# Shaping a nanobody against a CbiX/SirB domain

A glutamate juts from a helix of the target, a CbiX/SirB N-terminal domain-containing protein from Betaproteobacteria, with hydrophobic residues around it and a strand alongside. The binder is a nanobody that meets this surface mainly through its CDR3 loop. Every structure and outcome here is computed, and none has been tested by experiment.

Target sequence: MSQEDCIARVYSSHAPACSPYRDVCARTMTAEPLVLFAHGARDARWAEPFEAIRTALQAQQPTRRIELAFLEFMQPSLDEVAAALHADGVERALVVPLFLATGGHLRRDLPAMVEAIGVRFPGLEFRIEAPLGESPAMRRAIVDWLAGM

Starting nanobody: QVQLQESGGGLVQAGGSLRLSCAASGNLSRFSYLGWYRQAPGKERELVASITSGGSTKYADSVKGRFTISRDNAKNTVYLQMNSLKPEDTAVYYCAAARRTPPGSSGLSFTIKGYWGQGTQVTVSS

Folding the sequences together gives this model.
Amino acid sequence: MSQEDCIARVYSSHAPACSPYRDVCARTMTAEPLVLFAHGARDARWAEPFEAIRTALQAQQPTRRIELAFLEFMQPSLDEVAAALHADGVERALVVPLFLATGGHLRRDLPAMVEAIGVRFPGLEFRIEAPLGESPAMRRAIVDWLAGM
Amino acid sequence: QVQLQESGGGLVQAGGSLRLSCAASGNLSRFSYLGWYRQAPGKERELVASITSGGSTKYADSVKGRFTISRDNAKNTVYLQMNSLKPEDTAVYYCAAARRTPPGSSGLSFTIKGYWGQGTQVTVSS
């Protein structure tokens, strides 16, 4: 599906995610590519919950580019995803770390990793969100779920 | 808009020295990562040296002991001192920087964007 197909629709309840073709579509055809960033593990099954999240979100946002990248042991790495985005002419991407908690190691290493990637792919700007566990919305969701138990 | 401008390249005989300079159009202290990369004809661009805002440096094995990266925040400039030059050092040398916005963020959301200069030619004749 091309960006121009999204532009053909006017603001209506039938297509709330689409903007008018050529006149109003200022980056509203698709949301910014999203990179879900998870730790990874040697056991391939470790990734299953993360693939489930990616798949469910992709079903809700079928025109958005949604990638899953790993810090260690699994492919693709964040570097590999960045290279693919850059090769495809992507100018901006949102990185969301799917970590419940972060240690000092990760707090130092993630910025350094993204800085090196940013230099290698200068046309690609990364926006990095706070980790999942630091999201007030996610903390509320976890608390609500637990309270119903 | 951030601009990086290299200078100091040129032709030098093997065994000689050059100092490359990279001037930034903005405040150099806002860059969390500064580096020099090089690209020889037909080869991929490779890291030569980098320096972080905390002062940590990193060098390619091929240049250790011969090249020194430094930064001068007062002059808004990063340098690459290149000694004992060899013909295999011949390449276009690029200044590179990464900016973290907001600066010094500690686990909150931030943006990283990288920048290159236009490059300066270094040619080492035998």
């Amino acid at each position: 599906m091309s960006q121009e197909d999204c532009i053909a629709r006017v603001y209506s309840s039938h297509a709330p995610a689409c903007s008018p073709y050529r006149d109003v579509c200022a980056r509203t055809m698709t949301a910014e590519p999203l990179v879900l960033f998870a730790h990874g593990a040697r056991d391939a099954r470790w990734a299953e919950p993360f693939e489930a999240i990616r798949t469910a979100l992709q079903a809700q946002q079928p025109t958005r580019r949604i990638e899953l990248a790993f810090l260690e042991f699994m492919q693709p790495s964040l570097d590999e995803v960045a290279a693919a985005l850059h090769a495809d002419g992507v100018e901006r991407a949102l990185v969301v770390p799917l970590f419940l908690a972060t240690g000092g190691h990760l707090r130092r290493d993630l910025p350094a990793m993204v800085e090196a990637i940013g230099v290698r792919f200068p046309g690609l700007e990364f926006r990095i969100e706070a980790p999942l566990g630091e999201s007030p919305a996610m903390r509320r969701a976890i608390v609500d779920w637990l309270a119903g138990m | 808009q951030v601009q990086l401008q290299e200078s100091g390249g040129g032709l030098v005989q093997a065994g000689g020295s050059l100092r490359l300079s990279c001037a930034a159009s903005g405040n150099l202290s806002r860059f969390s990562y500064l580096g020099w990369y090089r690209q020889a004809p037909g080869k991929e661009r490779e890291l030569v040296a980098s320096i972080t805002s905390g002062g940590s440096t990193k060098y390619a094995d091929s240049v250790k002991g011969r090249f020194t990266i430094s930064r001068d925040n007062a002059k808004n400039t990063v340098y690459l001192q290149m000694n004992s030059l060899k013909p295999e050092d011949t390449a276009v040398y690029y200044c590179a920087a990464a900016r973290r916005t907001p600066p010094g963020s500690s686990g909150l959301s931030f943006t990283i964007k990288g920048y290159w200069g236009q490059g300066t030619q270094v040619t080492v004749s035998s």

Numbering runs sequentially along each chain and follows no antibody scheme. The glutamate is target Glu115. Every change is made in the binder, and each mutant is compared with the baseline, the best design so far.

## CDR3 along the target's strand

The binder's Gly107 only grazes the target, while its Phe110 rests on target Pro111 and Ile128 and forms a backbone hydrogen bond with the latter. How do Gly107Pro and Phe110Pro together change binding? They are predicted to erode it severely. No reliable pose emerges. Proline restricts the backbone and has no amide hydrogen to donate, so it may disrupt pairing with the strand, though neither change is tried alone.

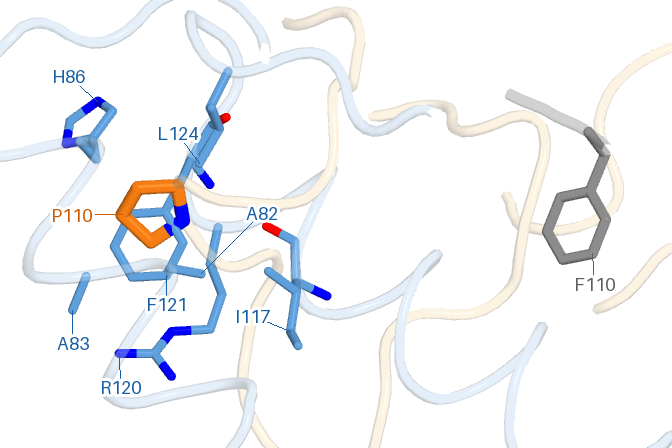
Phe110Pro, laid onto the earlier design's pose, with target Ala82, Ala83, His86, Ile117, Arg120, Phe121 and Leu124; in close-ups the old side chain is gray, the new one orange and the target's residues blue. Each close-up shows one of several predicted models, with close polar atoms joined by dashes; the description keeps to bonds found in a majority of the models.

Near Phe110, the binder's Ile112 touches target Val114 and Glu115 and bonds backbone to backbone with Phe126. Does a mutant with Phe110Tyr and Ile112Val gain or lose affinity? It gains predicted affinity and becomes the baseline. Both new residues keep the old contacts, which leaves the gain unexplained.

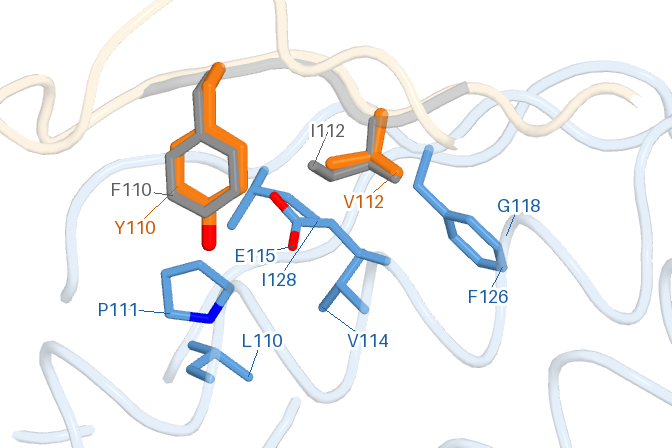
Phe110Tyr and Ile112Val beside target Pro111, Val114, Glu115, Phe126 and Ile128.

The binder's Arg100 now leans on target Pro111 and forms a salt bridge with Glu115. Are Arg100Leu and Val112Ile, which restores isoleucine beside target Val114, a gain, a loss or a wash? The prediction is a heavy loss, with no dependable pose. Isoleucine was tolerated at the start, so suspicion falls on the leucine, which cannot pair with a charge.

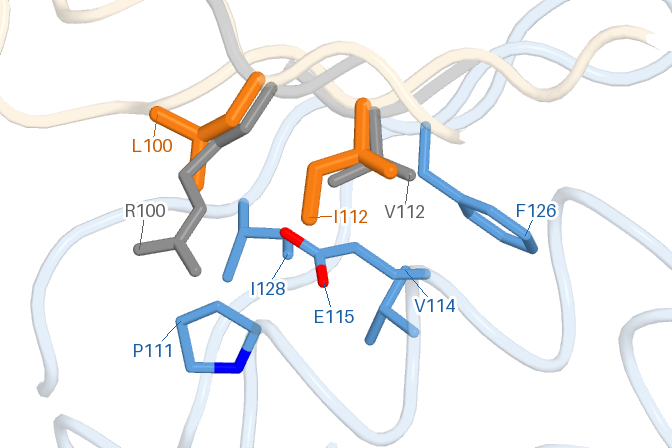
Arg100Leu and Val112Ile near target Pro111, Val114 and Glu115.

## The loop's tip and base

The binder's Leu34, in CDR1, and its Pro103 and Gly107 make no steady target contact. Its Ser109 bonds to the backbone of target Ile128 and touches Glu129. How would it fare with Leu34Val, Pro103Leu, Gly107Glu and Ser109Gln? Likely better, and all four carry forward. Val34 stays out of contact, but Leu103 reaches target Arg127, Glu107 forms a salt bridge with target Arg107, and Gln109 hydrogen-bonds to Glu129 and touches Ala130. Longer side chains seem to widen the interface, though the credit cannot be divided.

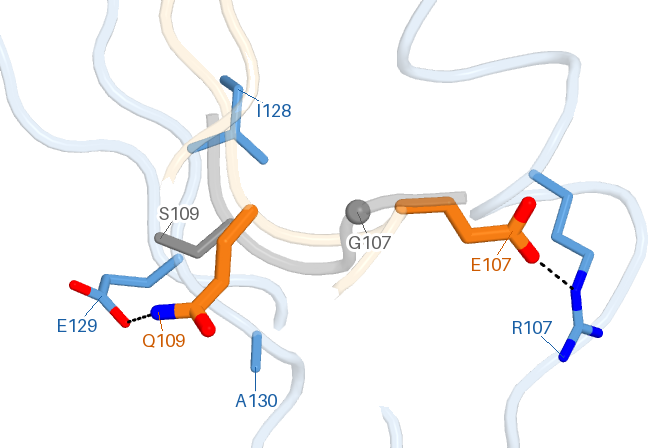
Gly107Glu and Ser109Gln with target Arg107, Ile128, Glu129 and Ala130.

At the base of CDR3, Ala98 touches target Glu115. What is the effect of Ala98Val? Positive, by prediction, and the valine stays. It also reaches target Gly118 and Val119, probably filling room left by the helix's tiny glycine. The gain comes even though the binder's Arg100 loses its salt bridge, so that pair is not always needed.

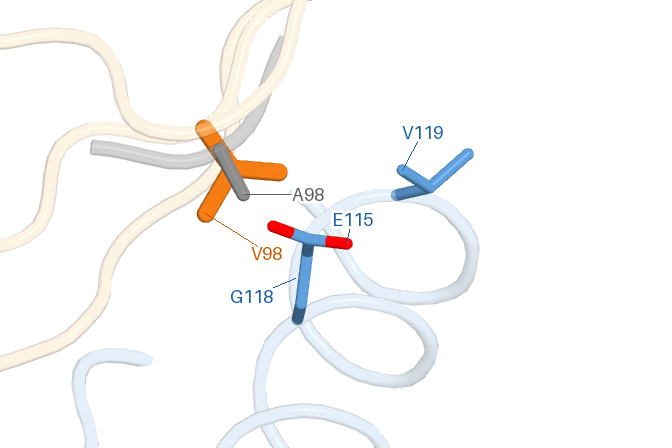
Ala98Val against target Glu115, Gly118 and Val119.

## The middle of CDR3

Val98Ala, Glu107Gly and Gln109Ser undo the side chains that meet the target's helix, Arg107 and Glu129, while Tyr110Leu replaces the ring on target Ile128. Is this set positive, negative or null for affinity? Most likely strongly negative. The model finds no convincing pose. Several contacts may be lost at once, and no single change can be blamed from this mutant.

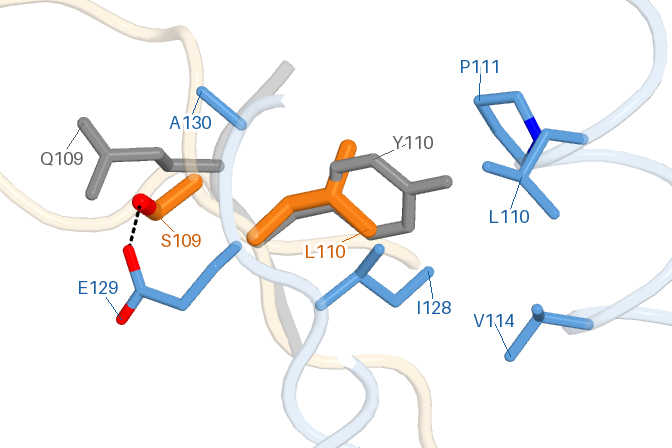
Gln109Ser and Tyr110Leu near target Pro111, Ile128, Glu129 and Ala130.

How does Tyr110Leu alone, at that same contact with target Ile128, change binding? It sharply erodes predicted binding. Leucine keeps both the packing and the backbone bond, so these contacts do not explain the drop. A broad aromatic ring may support the loop in a way that leucine cannot.

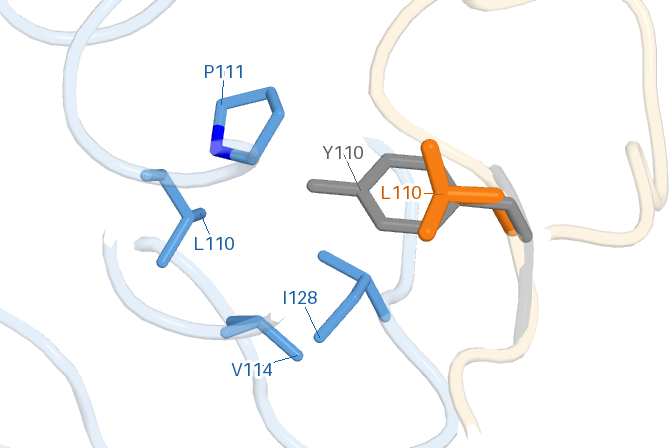
Tyr110Leu beside target Leu110, Pro111, Val114 and Ile128.

The binder's Val112 now touches target Val114 and keeps its backbone bond to Phe126. Does Val112Tyr gain or lose affinity? It gains in the model and joins the baseline. The bond survives, and the ring spans target Pro111, Val114 and Ile128, apparently covering a hydrophobic patch too wide for valine. Nearby, the binder's Tyr110 stops packing on Ile128, while its Ser106 and Thr111 gain hydrogen bonds to target Glu134 and Glu125.

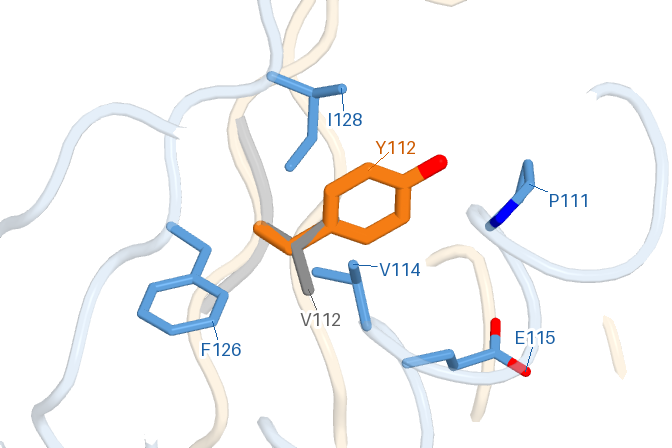
Val112Tyr with target Pro111, Val114, Glu115, Phe126 and Ile128.

## CDR1 and the rim of the site

In CDR1, Ser32 hydrogen-bonds to target Glu115. In CDR3, Glu107 pairs with target Arg107, Leu108 nestles among target Thr102, Leu106, Pro111 and Pro131, and Gly114 bonds to the backbone of target Gly123. Do Ser32His, Glu107Gln, Leu108Ile and Gly114Trp add up to a gain, a loss or a wash? A large predicted loss. No pose can be trusted. Removing the charge or crowding the glycine's place could each be responsible.

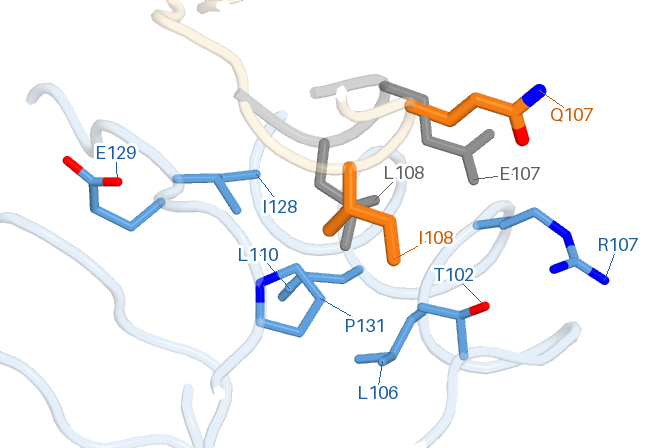
Glu107Gln and Leu108Ile near target Thr102, Leu106, Arg107 and Pro131.

How would the binder fare with Ser32Tyr and Glu107Trp, placing rings at its polar links to target Glu115 and Arg107? Likely much worse. Tyr32 touches Glu115 without the hydrogen bond. Trp107 lies against target Thr102, Leu106 and Arg107 and bonds to Thr102, but the salt bridge is gone. The added packing seems a poor exchange for those links.

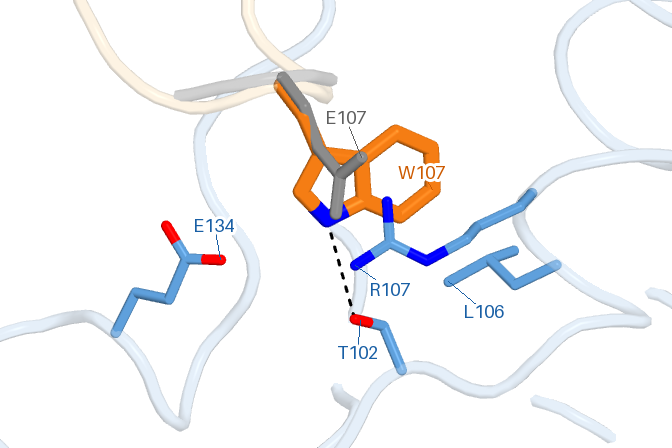
Glu107Trp with target Thr102, Leu106, Arg107 and Glu134.

What is the effect of Leu108Ile by itself, in the hollow lined by target Thr102, Leu106, Pro111 and Pro131? Neutral, in the model, so the baseline keeps leucine. Isoleucine holds on to Leu106 and Pro131 only, suggesting some tolerance for hydrophobic shape. It is therefore unlikely to explain on its own the earlier loss that included it.

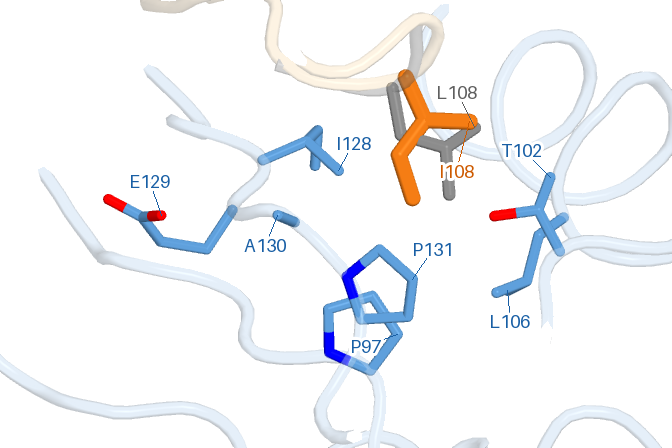
Leu108Ile among target Thr102, Leu106, Ala130 and Pro131.

Ser32Glu alters the hydrogen-bond partner of target Glu115, and Leu103Phe enlarges the residue on target Arg127. Is the pair positive, negative or null for affinity? Very negative, most likely. Phe103 spreads across target Arg127, Ile128 and Glu129, but Glu32 hardly reaches Glu115. Repulsion between the glutamates is a plausible cause, although the phenylalanine may share the blame.

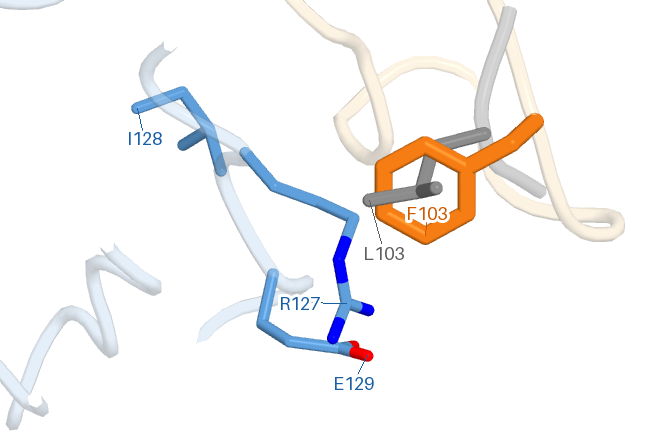
Leu103Phe over target Arg127, Ile128 and Glu129.

## Across helix, strand and loop

Ser32Lys and Leu108Met revisit the contacts with target Glu115 and the hollow. With them come Thr111Tyr, where threonine bonds to target Glu125 and touches Arg127, and Tyr112Phe on the hydrophobic patch. How do the four change binding? They greatly weaken it in the model. Lys32 makes a salt bridge with Glu115, and Met108 keeps most of the hollow. However, Tyr111 loses the hydrogen bond, and Phe112 loses the backbone bond to target Phe126 along with Pro111 and Ile128. A loosened hold on the strand may outweigh the new charge pair.

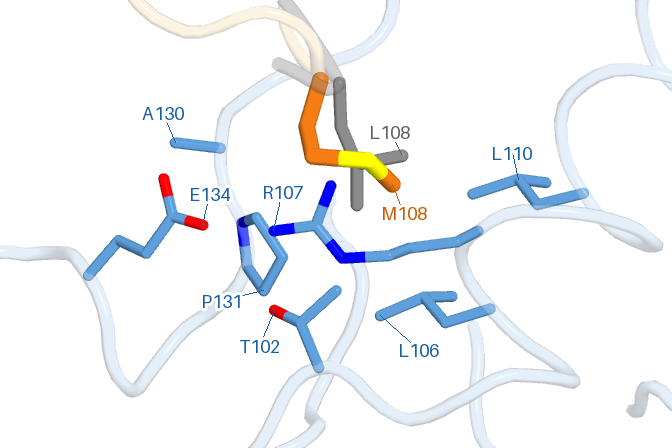
Leu108Met near target Thr102, Leu106, Arg107 and Pro131.

Val98Ala and Tyr112Val shrink the residues on the target's helix and patch, Glu107Asp shortens the partner of target Arg107, and Tyr110Phe removes a hydroxyl from the residue backbone-bonded to target Ile128. Is affinity gained or lost? Much is predicted to be lost. Ala98 gives up target Gly118, and Val112 gives up Pro111 and Ile128, although Phe110 now touches those two. Asp107 keeps the salt bridge but sits near the like charge of target Glu134. Reversing two individually favorable changes probably contributes.

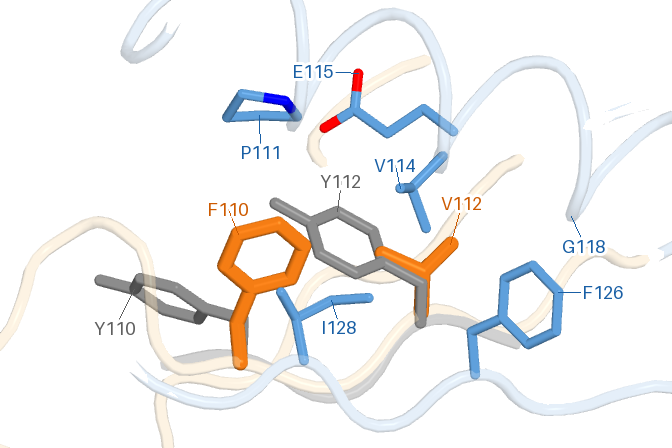
Tyr110Phe and Tyr112Val with target Pro111, Val114, Glu115 and Ile128.

The binder's Ser106 touches target Ala130 and hydrogen-bonds to Glu134. Is Ser106Lys a gain, a loss or a wash? A predicted wash, so serine stays. Lysine keeps the Ala130 contact but neither bonds nor forms a salt bridge with Glu134, suggesting that the serine's bond adds little.

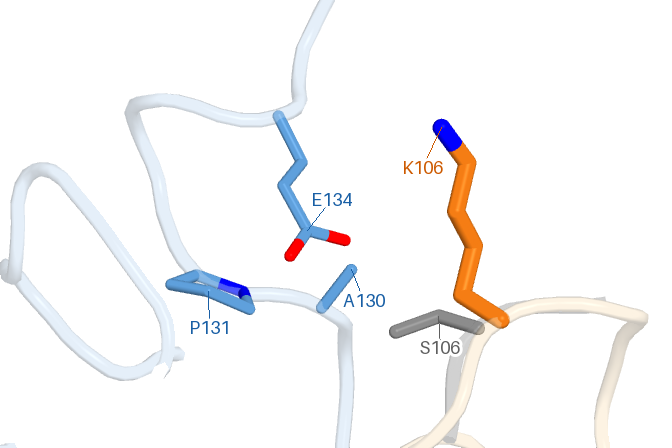
Ser106Lys beside target Ala130, Pro131 and Glu134.

## What the target wants

The best design carries Leu34Val, Ala98Val, Pro103Leu, Gly107Glu, Ser109Gln, Phe110Tyr and Ile112Tyr. It is predicted to bind far better than the start, with a confidently modelled interface.

Final nanobody: QVQLQESGGGLVQAGGSLRLSCAASGNLSRFSYVGWYRQAPGKERELVASITSGGSTKYADSVKGRFTISRDNAKNTVYLQMNSLKPEDTAVYYCAAVRRTPLGSSELQYTYKGYWGQGTQVTVSS

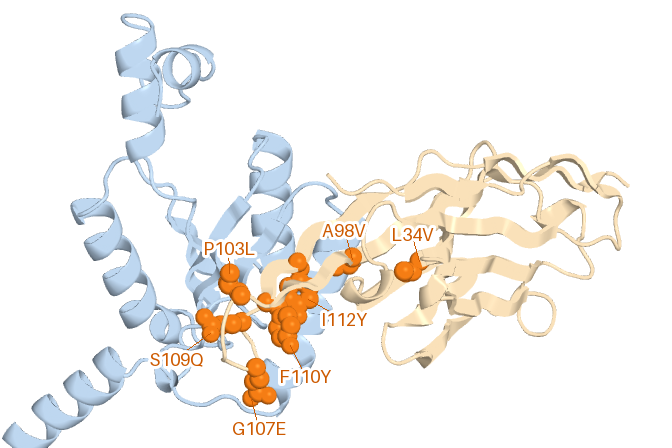
The whole final complex, with the target pale blue, the binder pale orange and side chains that differ from the start as orange spheres.

The predictions favor a CDR3 whose residues 110, 112 and 114 bond backbone to backbone with target Ile128, Phe126 and Gly123. The clearest side-chain preferences, each tested alone, are valine over alanine at binder position 98, tyrosine over leucine at 110, and tyrosine over valine at 112. Throughout, the binder's Tyr33 and Trp116 also lie near the helix, where the final model has both packing on target Val119.

On evidence from combined changes, the predictions also favor a small hydrogen-bonding serine at binder position 32, glutamate at 107 facing target Arg107, and leucine at 103 and glutamine at 109 along the strand and the loop beyond it. Position 108 accepts leucine or isoleucine, and 106 accepts serine or lysine. The models argue against proline where the loop pairs with the strand, larger residues at 32, and trading polar links for bulk, although each of these appears only alongside other changes.